# Designing a nanobody against HutD

The target is the HutD protein from Phyllobacterium: MKILRASDHRRMPWKNGGGVTTEIAVAPPGASVGNFDWRISMATVAADGPFSRFEGIDRTLTVLSGEGLDLTVESETPVRLTPAGKPHPFPGDMAASAKLIAGPVTDFNVMTRRGRWTHSVDNLTIDGTQVLPVVGNVCIIFCRSGQITIDKLSVLYAHDAALIEGSAGAPEIAVSGSGEAIIVHLSQTLSAE

The starting nanobody, numbered sequentially rather than by an antibody scheme: EVQLVESGGGLVQPGGSLTLSCAASGSISSFSVMAWYRQAPGKKRELVAGIGRSGSRDYMDSVKGRFTISRDNAKNSVYLQMNSLRAEDTAVYYCAAEPSDEEEMASLYWGQGTLVTVSS

Backbone model:
Amino acid sequence: MKILRASDHRRMPWKNGGGVTTEIAVAPPGASVGNFDWRISMATVAADGPFSRFEGIDRTLTVLSGEGLDLTVESETPVRLTPAGKPHPFPGDMAASAKLIAGPVTDFNVMTRRGRWTHSVDNLTIDGTQVLPVVGNVCIIFCRSGQITIDKLSVLYAHDAALIEGSAGAPEIAVSGSGEAIIVHLSQTLSAE
Amino acid sequence: EVQLVESGGGLVQPGGSLTLSCAASGSISSFSVMAWYRQAPGKKRELVAGIGRSGSRDYMDSVKGRFTISRDNAKNSVYLQMNSLRAEDTAVYYCAAEPSDEEEMASLYWGQGTLVTVSS
């Protein structure tokens, strides 16, 4: 298990100068924004406009803070995303745009390279103790707010994360405390050819 | 920096054809999306057609079957073949491009526009 402290997250200034992405984790280590297999990040959307397109990437966007945004993917009906809402999956290589409801929004992004990796993202409220299965090859527990203790050893505070690698026998992990979390499962897929 | 230069606009009769061209030059050599937008007087700018790096295409409904977008990645150029032109296609057409490998929010670079007038 690896603890990823908020203070150690890599800051990635945007090439266009419009903001900074906070990279929580990436594979392979040191991969660029153009060639990662999977990536966990946060960013602040401070203006209406198009999201960057990531060729061959499946993306799930979760709003962490702010009043929300309306996400439009291609010509589809806009979907309103707020901090109270569920993680929202969409193809990262489709045209997508944000229209802010009221002021800046901070979001949490999980991105996986289609055909090589898949992911799931879920909100979790922790109040007391519960045991979570470690599903897939990598599990990431991200502390959204409050305090979350992992395996009675490591305490996560806001924006800290724990990275847990799965084994052939799917391990379990005990989580306890009082807080809100996002649980990410990353699974490697077999190449079609 | 990026500069986008459109060409091919002009006056054409209903039912006619035009080809719009746009070339990107400057320090950025790779684009995830290249697109054509248009703006008619008193209307908002609207997406006409877009094309991704892999060649995936998207069109607004009113131009499907009449317009064809294509790109030449080696020349950093995008083209719009416009056939069966109608009076409602009259607008200033803008080339737009999104650099590859940008973080969360895209930059969208714009050309100066080229006027297309469909009139008898």

Every structure and every effect on binding here is computed, a model's judgment of the interface rather than a measurement.

Design 1. The mutation is E to Y at position 104, in the binder's CDR3 loop. The glutamate sits against target W14, A43 and F51, forms a salt bridge with target R59 and hydrogen-bonds to target N109. Tyrosine versus the starting design, in predicted binding: a large advantage to the start, which remains the incumbent. The model finds no reliable way to dock the variant. A bulky, neutral ring probably fits this site poorly, and it cannot replace the charge pairing with R59.

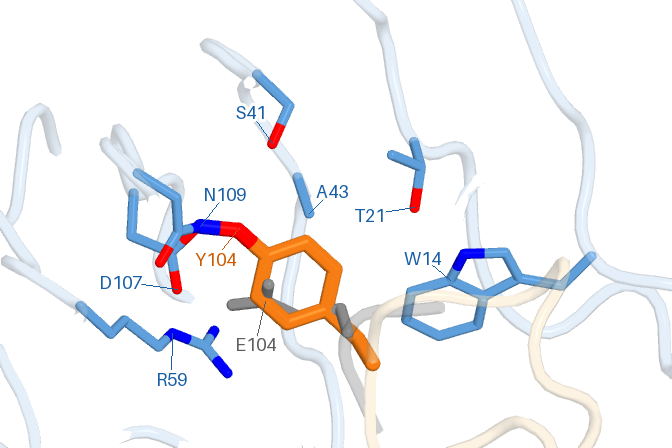
E to Y at position 104, with the old side chain in gray, the new one in orange and target residues including W14, A43, R59 and N109 in blue. Dashes in these pictures mark polar contacts in a single prediction; some don't hold up in repeat predictions, and the text doesn't count them.

Design 2. Further along CDR3 comes A to N at position 106. The alanine rests on target P50, and its backbone hydrogen-bonds to target P50 and S52. The asparagine variant is expected to bind far less strongly. Its placement on the target is uncertain. With the main chains so close here, a larger, polar side chain may simply lack room.

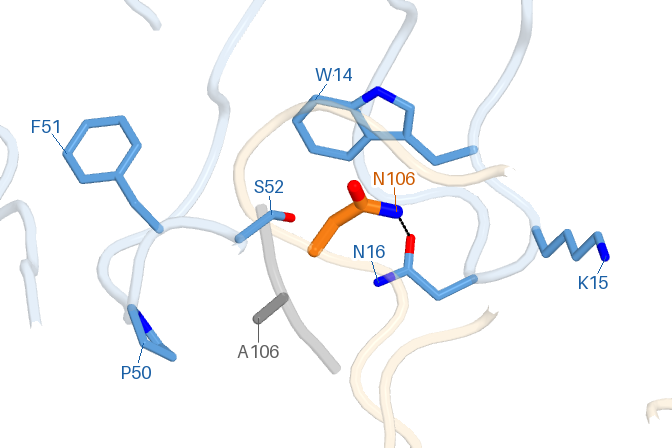
A to N at position 106, near target N16, P50, F51 and S52.

Design 3. This design combines V to T at position 33 in CDR1 with E to D at 102, E to P at 103 and S to Q at 107 in CDR3. Binder V33 touches target R53, the E102 backbone bonds to target S52, and S107 bonds to target N16. Binder E103 lies against target W14, T21 and V33, pairs with target R39 and makes a backbone bond to S52. The variant complex is predicted to hold together far less tightly than the incumbent's. No trustworthy arrangement emerges. Proline, which restricts the backbone and has no amide hydrogen, is a plausible culprit, but its effect is not isolated.

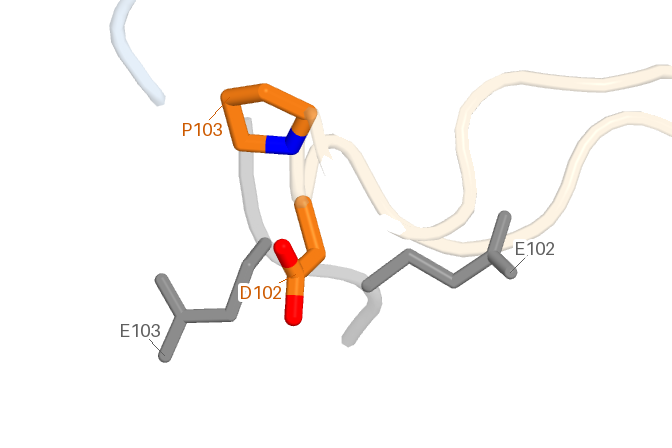
E to P at position 103 and E to D at 102, with the old binder laid onto the new pose and no target residue near enough to draw.

Design 4. The mutation is V to S at position 33, where the CDR1 valine leans on target R53. Relative to the incumbent, predicted binding improves, and this design takes over. Serine keeps the contact with target R53. Elsewhere, binder S54 settles against target E55 and binder E98 against target S52, while binder E102 loses its backbone bond to S52. A smaller, polar residue may suit the neighboring arginine and let nearby loops seat more closely.

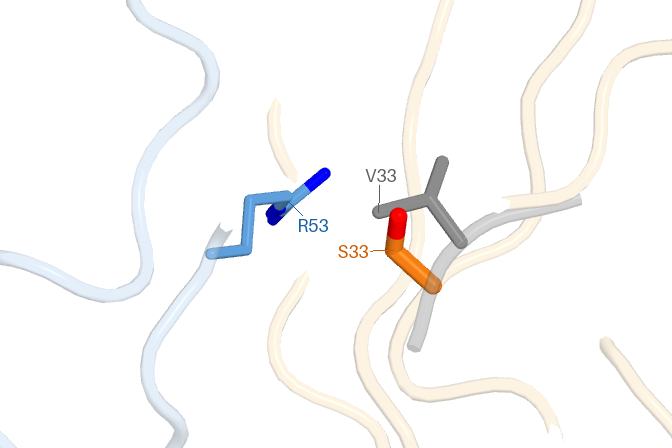
V to S at position 33, beside target R53.

Design 5. The mutations are S to T at position 33, D to S at 58 in CDR2, E to S at 103 and S to N at 107. Binder S33 touches target R53, while binder D58 pairs with that arginine and sits near the like charge of target E74. Binder E103 bridges to target R39, and S107 rests against target N16. The model estimates that this set greatly diminishes binding. It offers no dependable structure, though removing the salt bridges to R53 and R39 together could account for the loss.

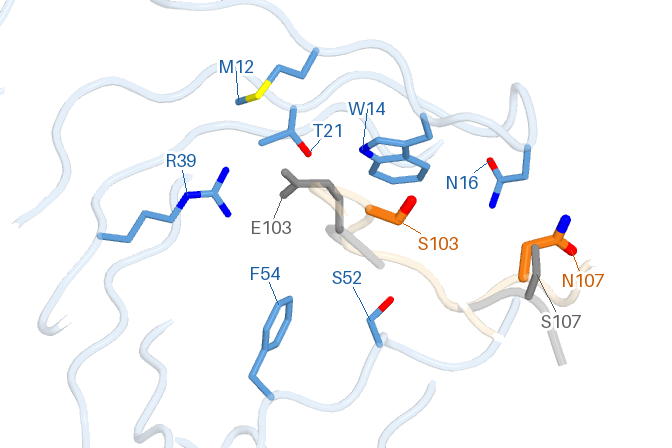
E to S at position 103 and S to N at 107, among target W14, N16, T21, R39 and S52.

Design 6. Here S to N at position 107 appears alone, replacing the serine that touches target N16. Asparagine versus the incumbent, in predicted binding: roughly a tie, so serine stays. The new side chain touches N16 too. The position seems to accept either small polar residue, which suggests that this mutation alone does not explain design 5.

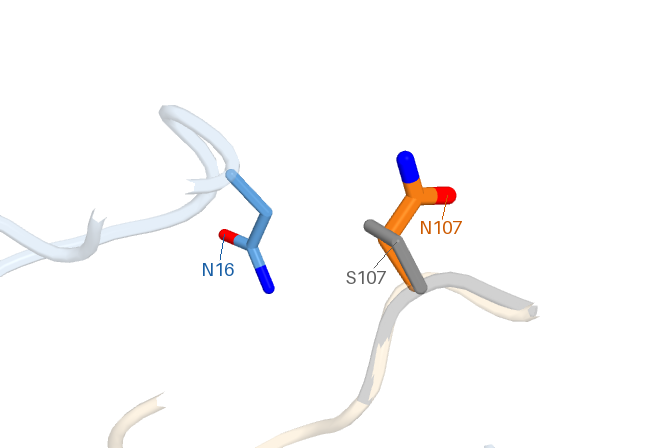
S to N at position 107, beside target N16.

Design 7. The mutation is M to I at position 105 in CDR3. Methionine nestles among target W14, V45, G49, P50 and F51, with backbone bonds to target N16 and S52. The isoleucine variant is predicted to bind much less strongly. The model cannot place it with confidence. Both residues are hydrophobic, so shape is the likely issue: methionine is long and flexible, whereas isoleucine branches right beside the backbone.

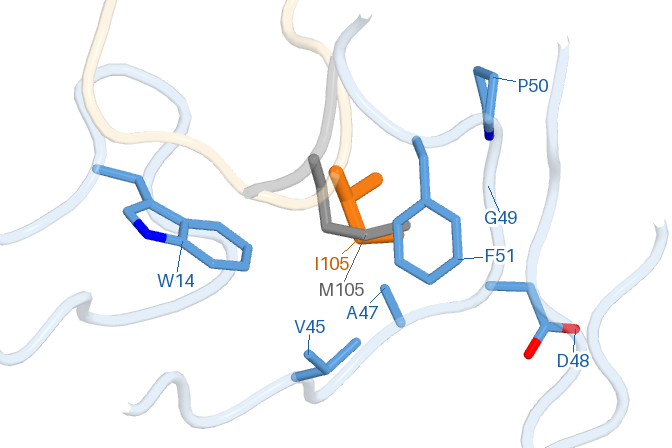
M to I at position 105, among target W14, V45, G49, P50 and F51.

Design 8. This design has G to A at position 52 in CDR2, plus E to R at 102, S to Y at 107 and L to I at 108 in CDR3. The glycine grazes target R53 and E55, binder E102 and S107 touch target N16, and binder L108 rests on target P50. The modelled complex is far less tightly bound than the incumbent's. Its geometry is too uncertain to read. A charge reversal and a large ring near N16 might disturb the loop, but any of these mutations could contribute.

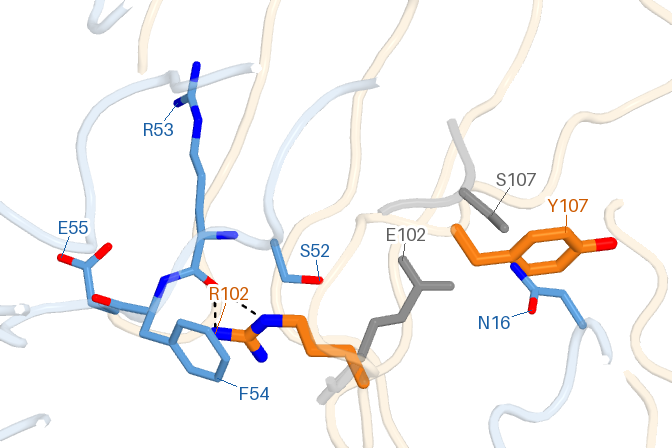
E to R at position 102 and S to Y at 107, with target N16, S52, R53 and E55.

Design 9. Now E to S at position 103 appears alone. The glutamate contacts target W14 and V33, hydrogen-bonds to target T21 and forms a salt bridge with target R39. Relative to the incumbent, computed binding deteriorates sharply. No convincing docking results. Serine is short and uncharged, and in this version of the binder nothing appears to make up for the glutamate's reach.

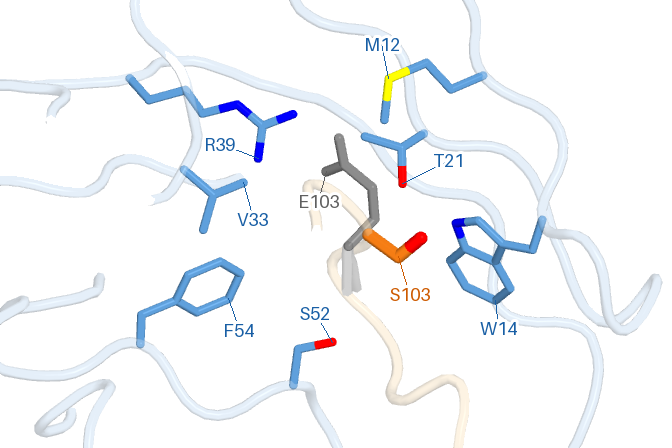
E to S at position 103, with target W14, T21, V33, R39 and S52.

Design 10. The mutations are S to A at position 32 and S to T at 33 in CDR1, R to Y at 53 in CDR2, and E to A at 102. Binder S32 brushes target R53, which binder S33 contacts more fully. The binder's own R53 just reaches target E55, and E102 touches target N16. By the model's estimate, the combination weakens binding greatly. There are no reliable new contacts to explain why. Threonine restores a valine-like branch at 33, which might matter, but it is not tested alone.

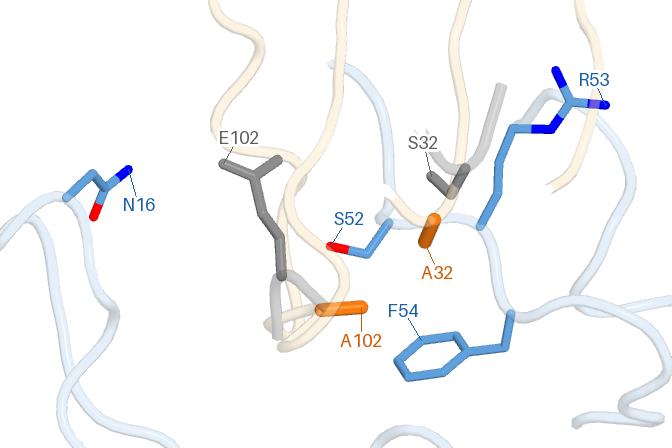
E to A at position 102 and S to A at 32, with target N16, S52, R53 and F54.

Design 11. This design makes S to I at position 32, G to A at 52, D to K at 101 and E to R at 104. Binder S32 and G52 lie at the edge of target R53, and D101 in CDR3 skims target K15, V33 and G34. Binder E104 holds the salt bridge to target R59. These mutations versus the incumbent, in predicted binding: a large advantage to the incumbent. The variant has no well-defined position on the target. Placing positive charges where acids faced R59 and K15 is a likely problem, although the individual effects cannot be separated.

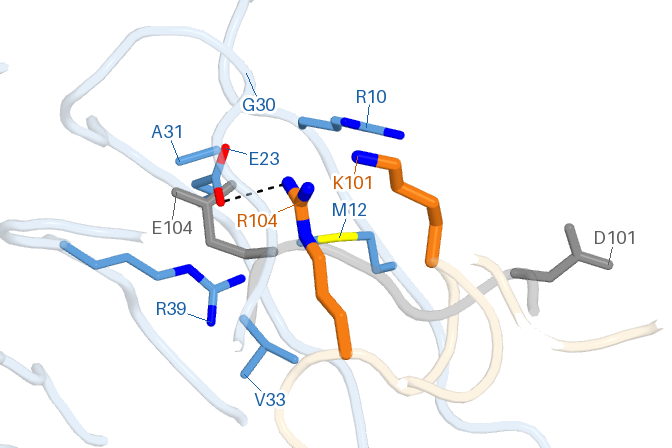
E to R at position 104 and D to K at 101, with the old binder laid onto the new pose, near target R10, M12, E23, V33 and R39.

Design 12. The mutations are S to Y at position 33, S to R at 56 in CDR2, and E to G at 98 and A to I at 106 in CDR3. Binder S33 touches target R53, and S56 bonds to target E55. Binder E98 bonds to the backbone of target R53, and A106 to that of target P50. This variant is expected to bind far more weakly. The model does not settle on a credible complex. The larger side chains could crowd the target loop from P50 to E55, while glycine gives up a hold on it.

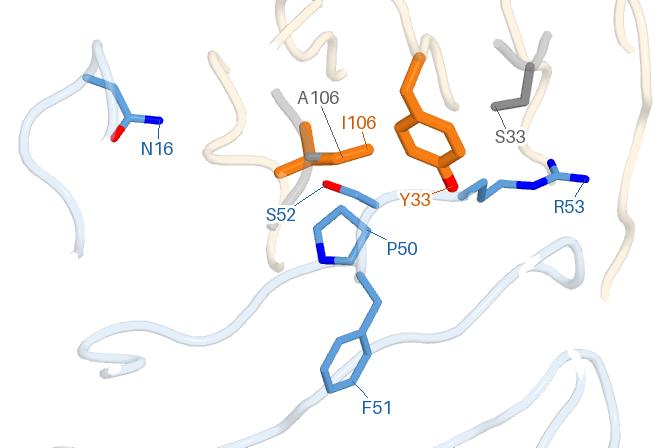
A to I at position 106 and S to Y at 33, with target N16, P50, S52 and R53.

Design 13. This design combines S to N at position 32, S to M at 54 in CDR2, E to D at 102 and E to S at 103. Binder S32 only brushes target R53, S54 bonds to target E55, E102 touches target N16, and E103 pairs with target R39. The complex is predicted to be far more tightly bound than the incumbent's, and all four mutations are carried forward. Binder N32 now hydrogen-bonds to the backbone of target R53, M54 lies against target E55 and bonds to it through its own backbone, and D102 touches target V33. Binder S103 loses the salt bridge but keeps the contact with target W14 and adds a hydrogen bond to target S52. The unchanged binder S56 gains bonds to target R53 and D93, while M105 loses its backbone bond to S52 and A106 its packing against target P50. Since serine at 103 is predicted to be harmful alone, its value evidently depends on its companions. Together they may reseat the loops, trading the R39 pairing for a broader hydrogen-bond network.

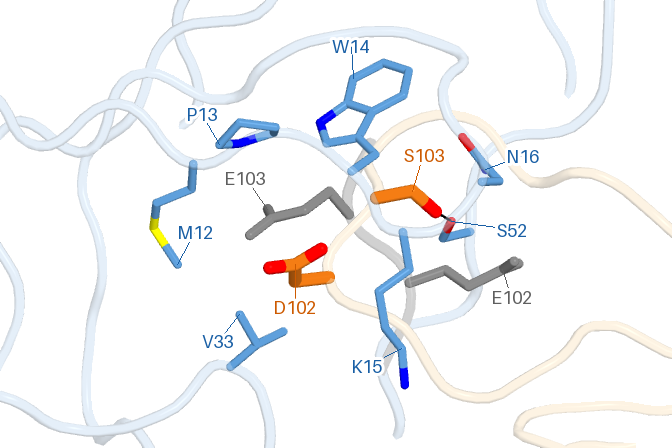
E to S at position 103 and E to D at 102, with target W14, N16, V33 and S52.

Design 14. The mutations are G to E at position 52, R to K at 57 and Y to P at 59 in CDR2, with D to P at 101. Binder G52 grazes target R53 and E55, and R57 has no consistent partner. The backbone of binder Y59 bonds to target E74, and D101 rests against target K15. Relative to the new incumbent, predicted binding falls steeply. The resulting complex is too doubtful to interpret. The prolines may distort the backbone, and the added glutamate may repel target E55.

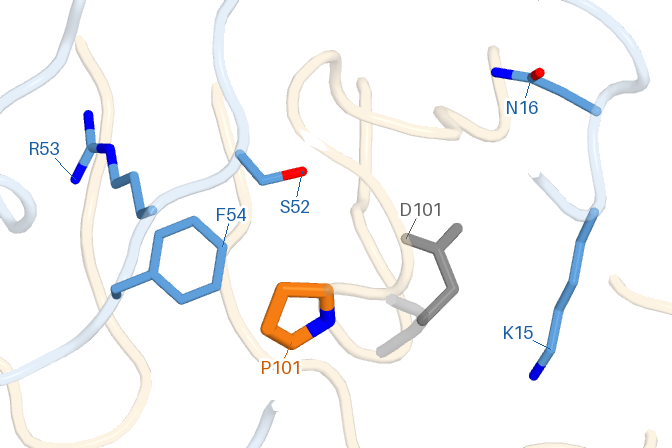
D to P at position 101, with target K15, N16, S52 and R53.

Design 15. M to I at position 105 returns on the current incumbent, whose methionine still sits among target W14, V45, G49, P50 and F51. The model estimates that the mutation greatly diminishes binding. This time the complex is readable, and isoleucine touches the same residues and keeps the backbone bond to target N16. Binder D101 loses target K15, while D102 gains a backbone bond to target T21. These contacts do not explain so large a drop, but together with design 7 the result suggests that the pocket prefers methionine's shape.

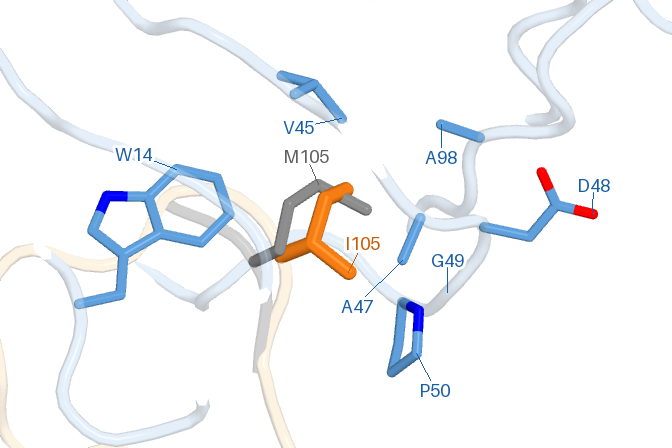
M to I at position 105, with target W14, V45, G49 and P50.

Design 16. The mutation is S to Y at position 56. This CDR2 serine hydrogen-bonds to target R53, E55 and the backbone of D93. Tyrosine versus the incumbent, in computed binding: the incumbent leads by a wide margin. The ring lies against target D93 and M94 but makes none of those bonds. Binder D58 also stops packing against target A95, and framework K64 loses its salt bridge to target E74. The ring probably wedges apart a region that a short hydroxyl ties together.

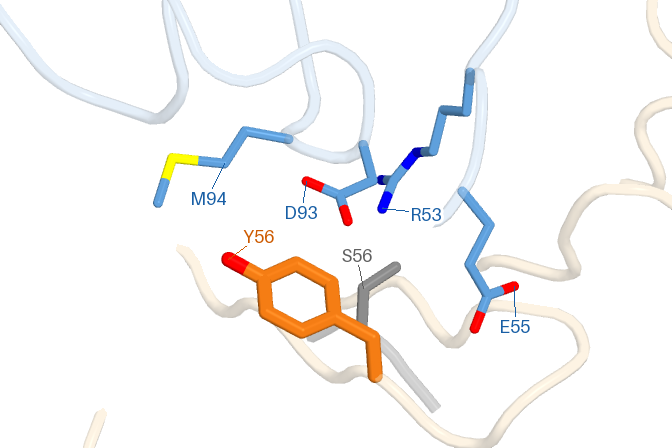
S to Y at position 56, with target R53, E55, D93 and M94.

Design 17. This design has M to L at position 54, Y to D at 59, E to L at 98 and S to N at 103. Binder M54 contacts target E55, and the Y59 backbone bonds to target E74. Binder E98 and S103 both hydrogen-bond to target S52, with E98 also reaching the backbone of target R53. The variant is predicted to bind much less strongly. No secure binding mode appears. Leucine cannot make the side-chain bonds of E98, and aspartate brings negative charge near E74, so either may contribute.

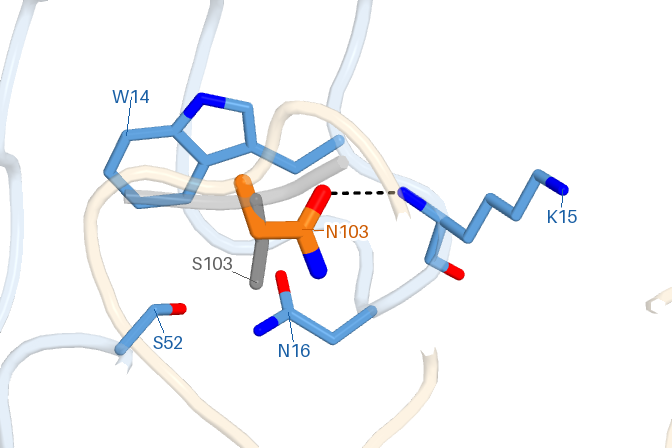
S to N at position 103, with target W14, K15, N16 and S52.

The best design overall is design 13, predicted to bind far better than the start. It carries V to S at position 33 from design 4, along with S to N at 32, S to M at 54, E to D at 102 and E to S at 103.

Its sequence: EVQLVESGGGLVQPGGSLTLSCAASGSISSFNSMAWYRQAPGKKRELVAGIGRMGSRDYMDSVKGRFTISRDNAKNSVYLQMNSLRAEDTAVYYCAAEPSDDSEMASLYWGQGTLVTVSS

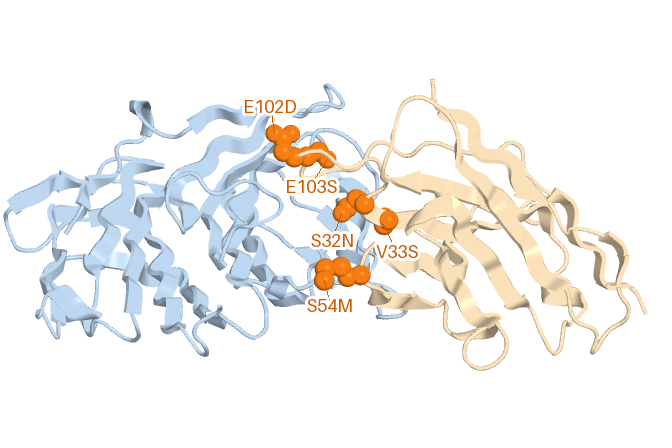
The whole final complex, with the target in pale blue, the binder in pale orange and the side chains that differ from the start as orange spheres.

What does HutD want from a binder? The predictions favor a CDR3 anchored by positions 104 to 106. Glutamate at 104 pairs with target R59 and bonds to target N109. Flexible, unbranched methionine at 105 fills the hydrophobic patch formed by target W14, V45, P50 and F51. A small residue at 106 appears to let the backbone meet target P50. Nearby, binder E98 supplies hydrogen bonds to target S52 and R53, and position 107 accepts serine or asparagine.

Around target R53, E55 and D93, the predictions favor compact polar side chains, especially serine at binder positions 33 and 56, with binder D58 offering the arginine a counter-charge. Binder N32, M54, D102 and S103 are supported only as a set; without the other three, glutamate is preferred at 103. The predictions argue against tyrosine at 56 or 104, isoleucine at 105 and asparagine at 106. Less directly, since these appear only in combinations, they also discourage new prolines in the contact loops and positive charges in place of the acids of CDR3.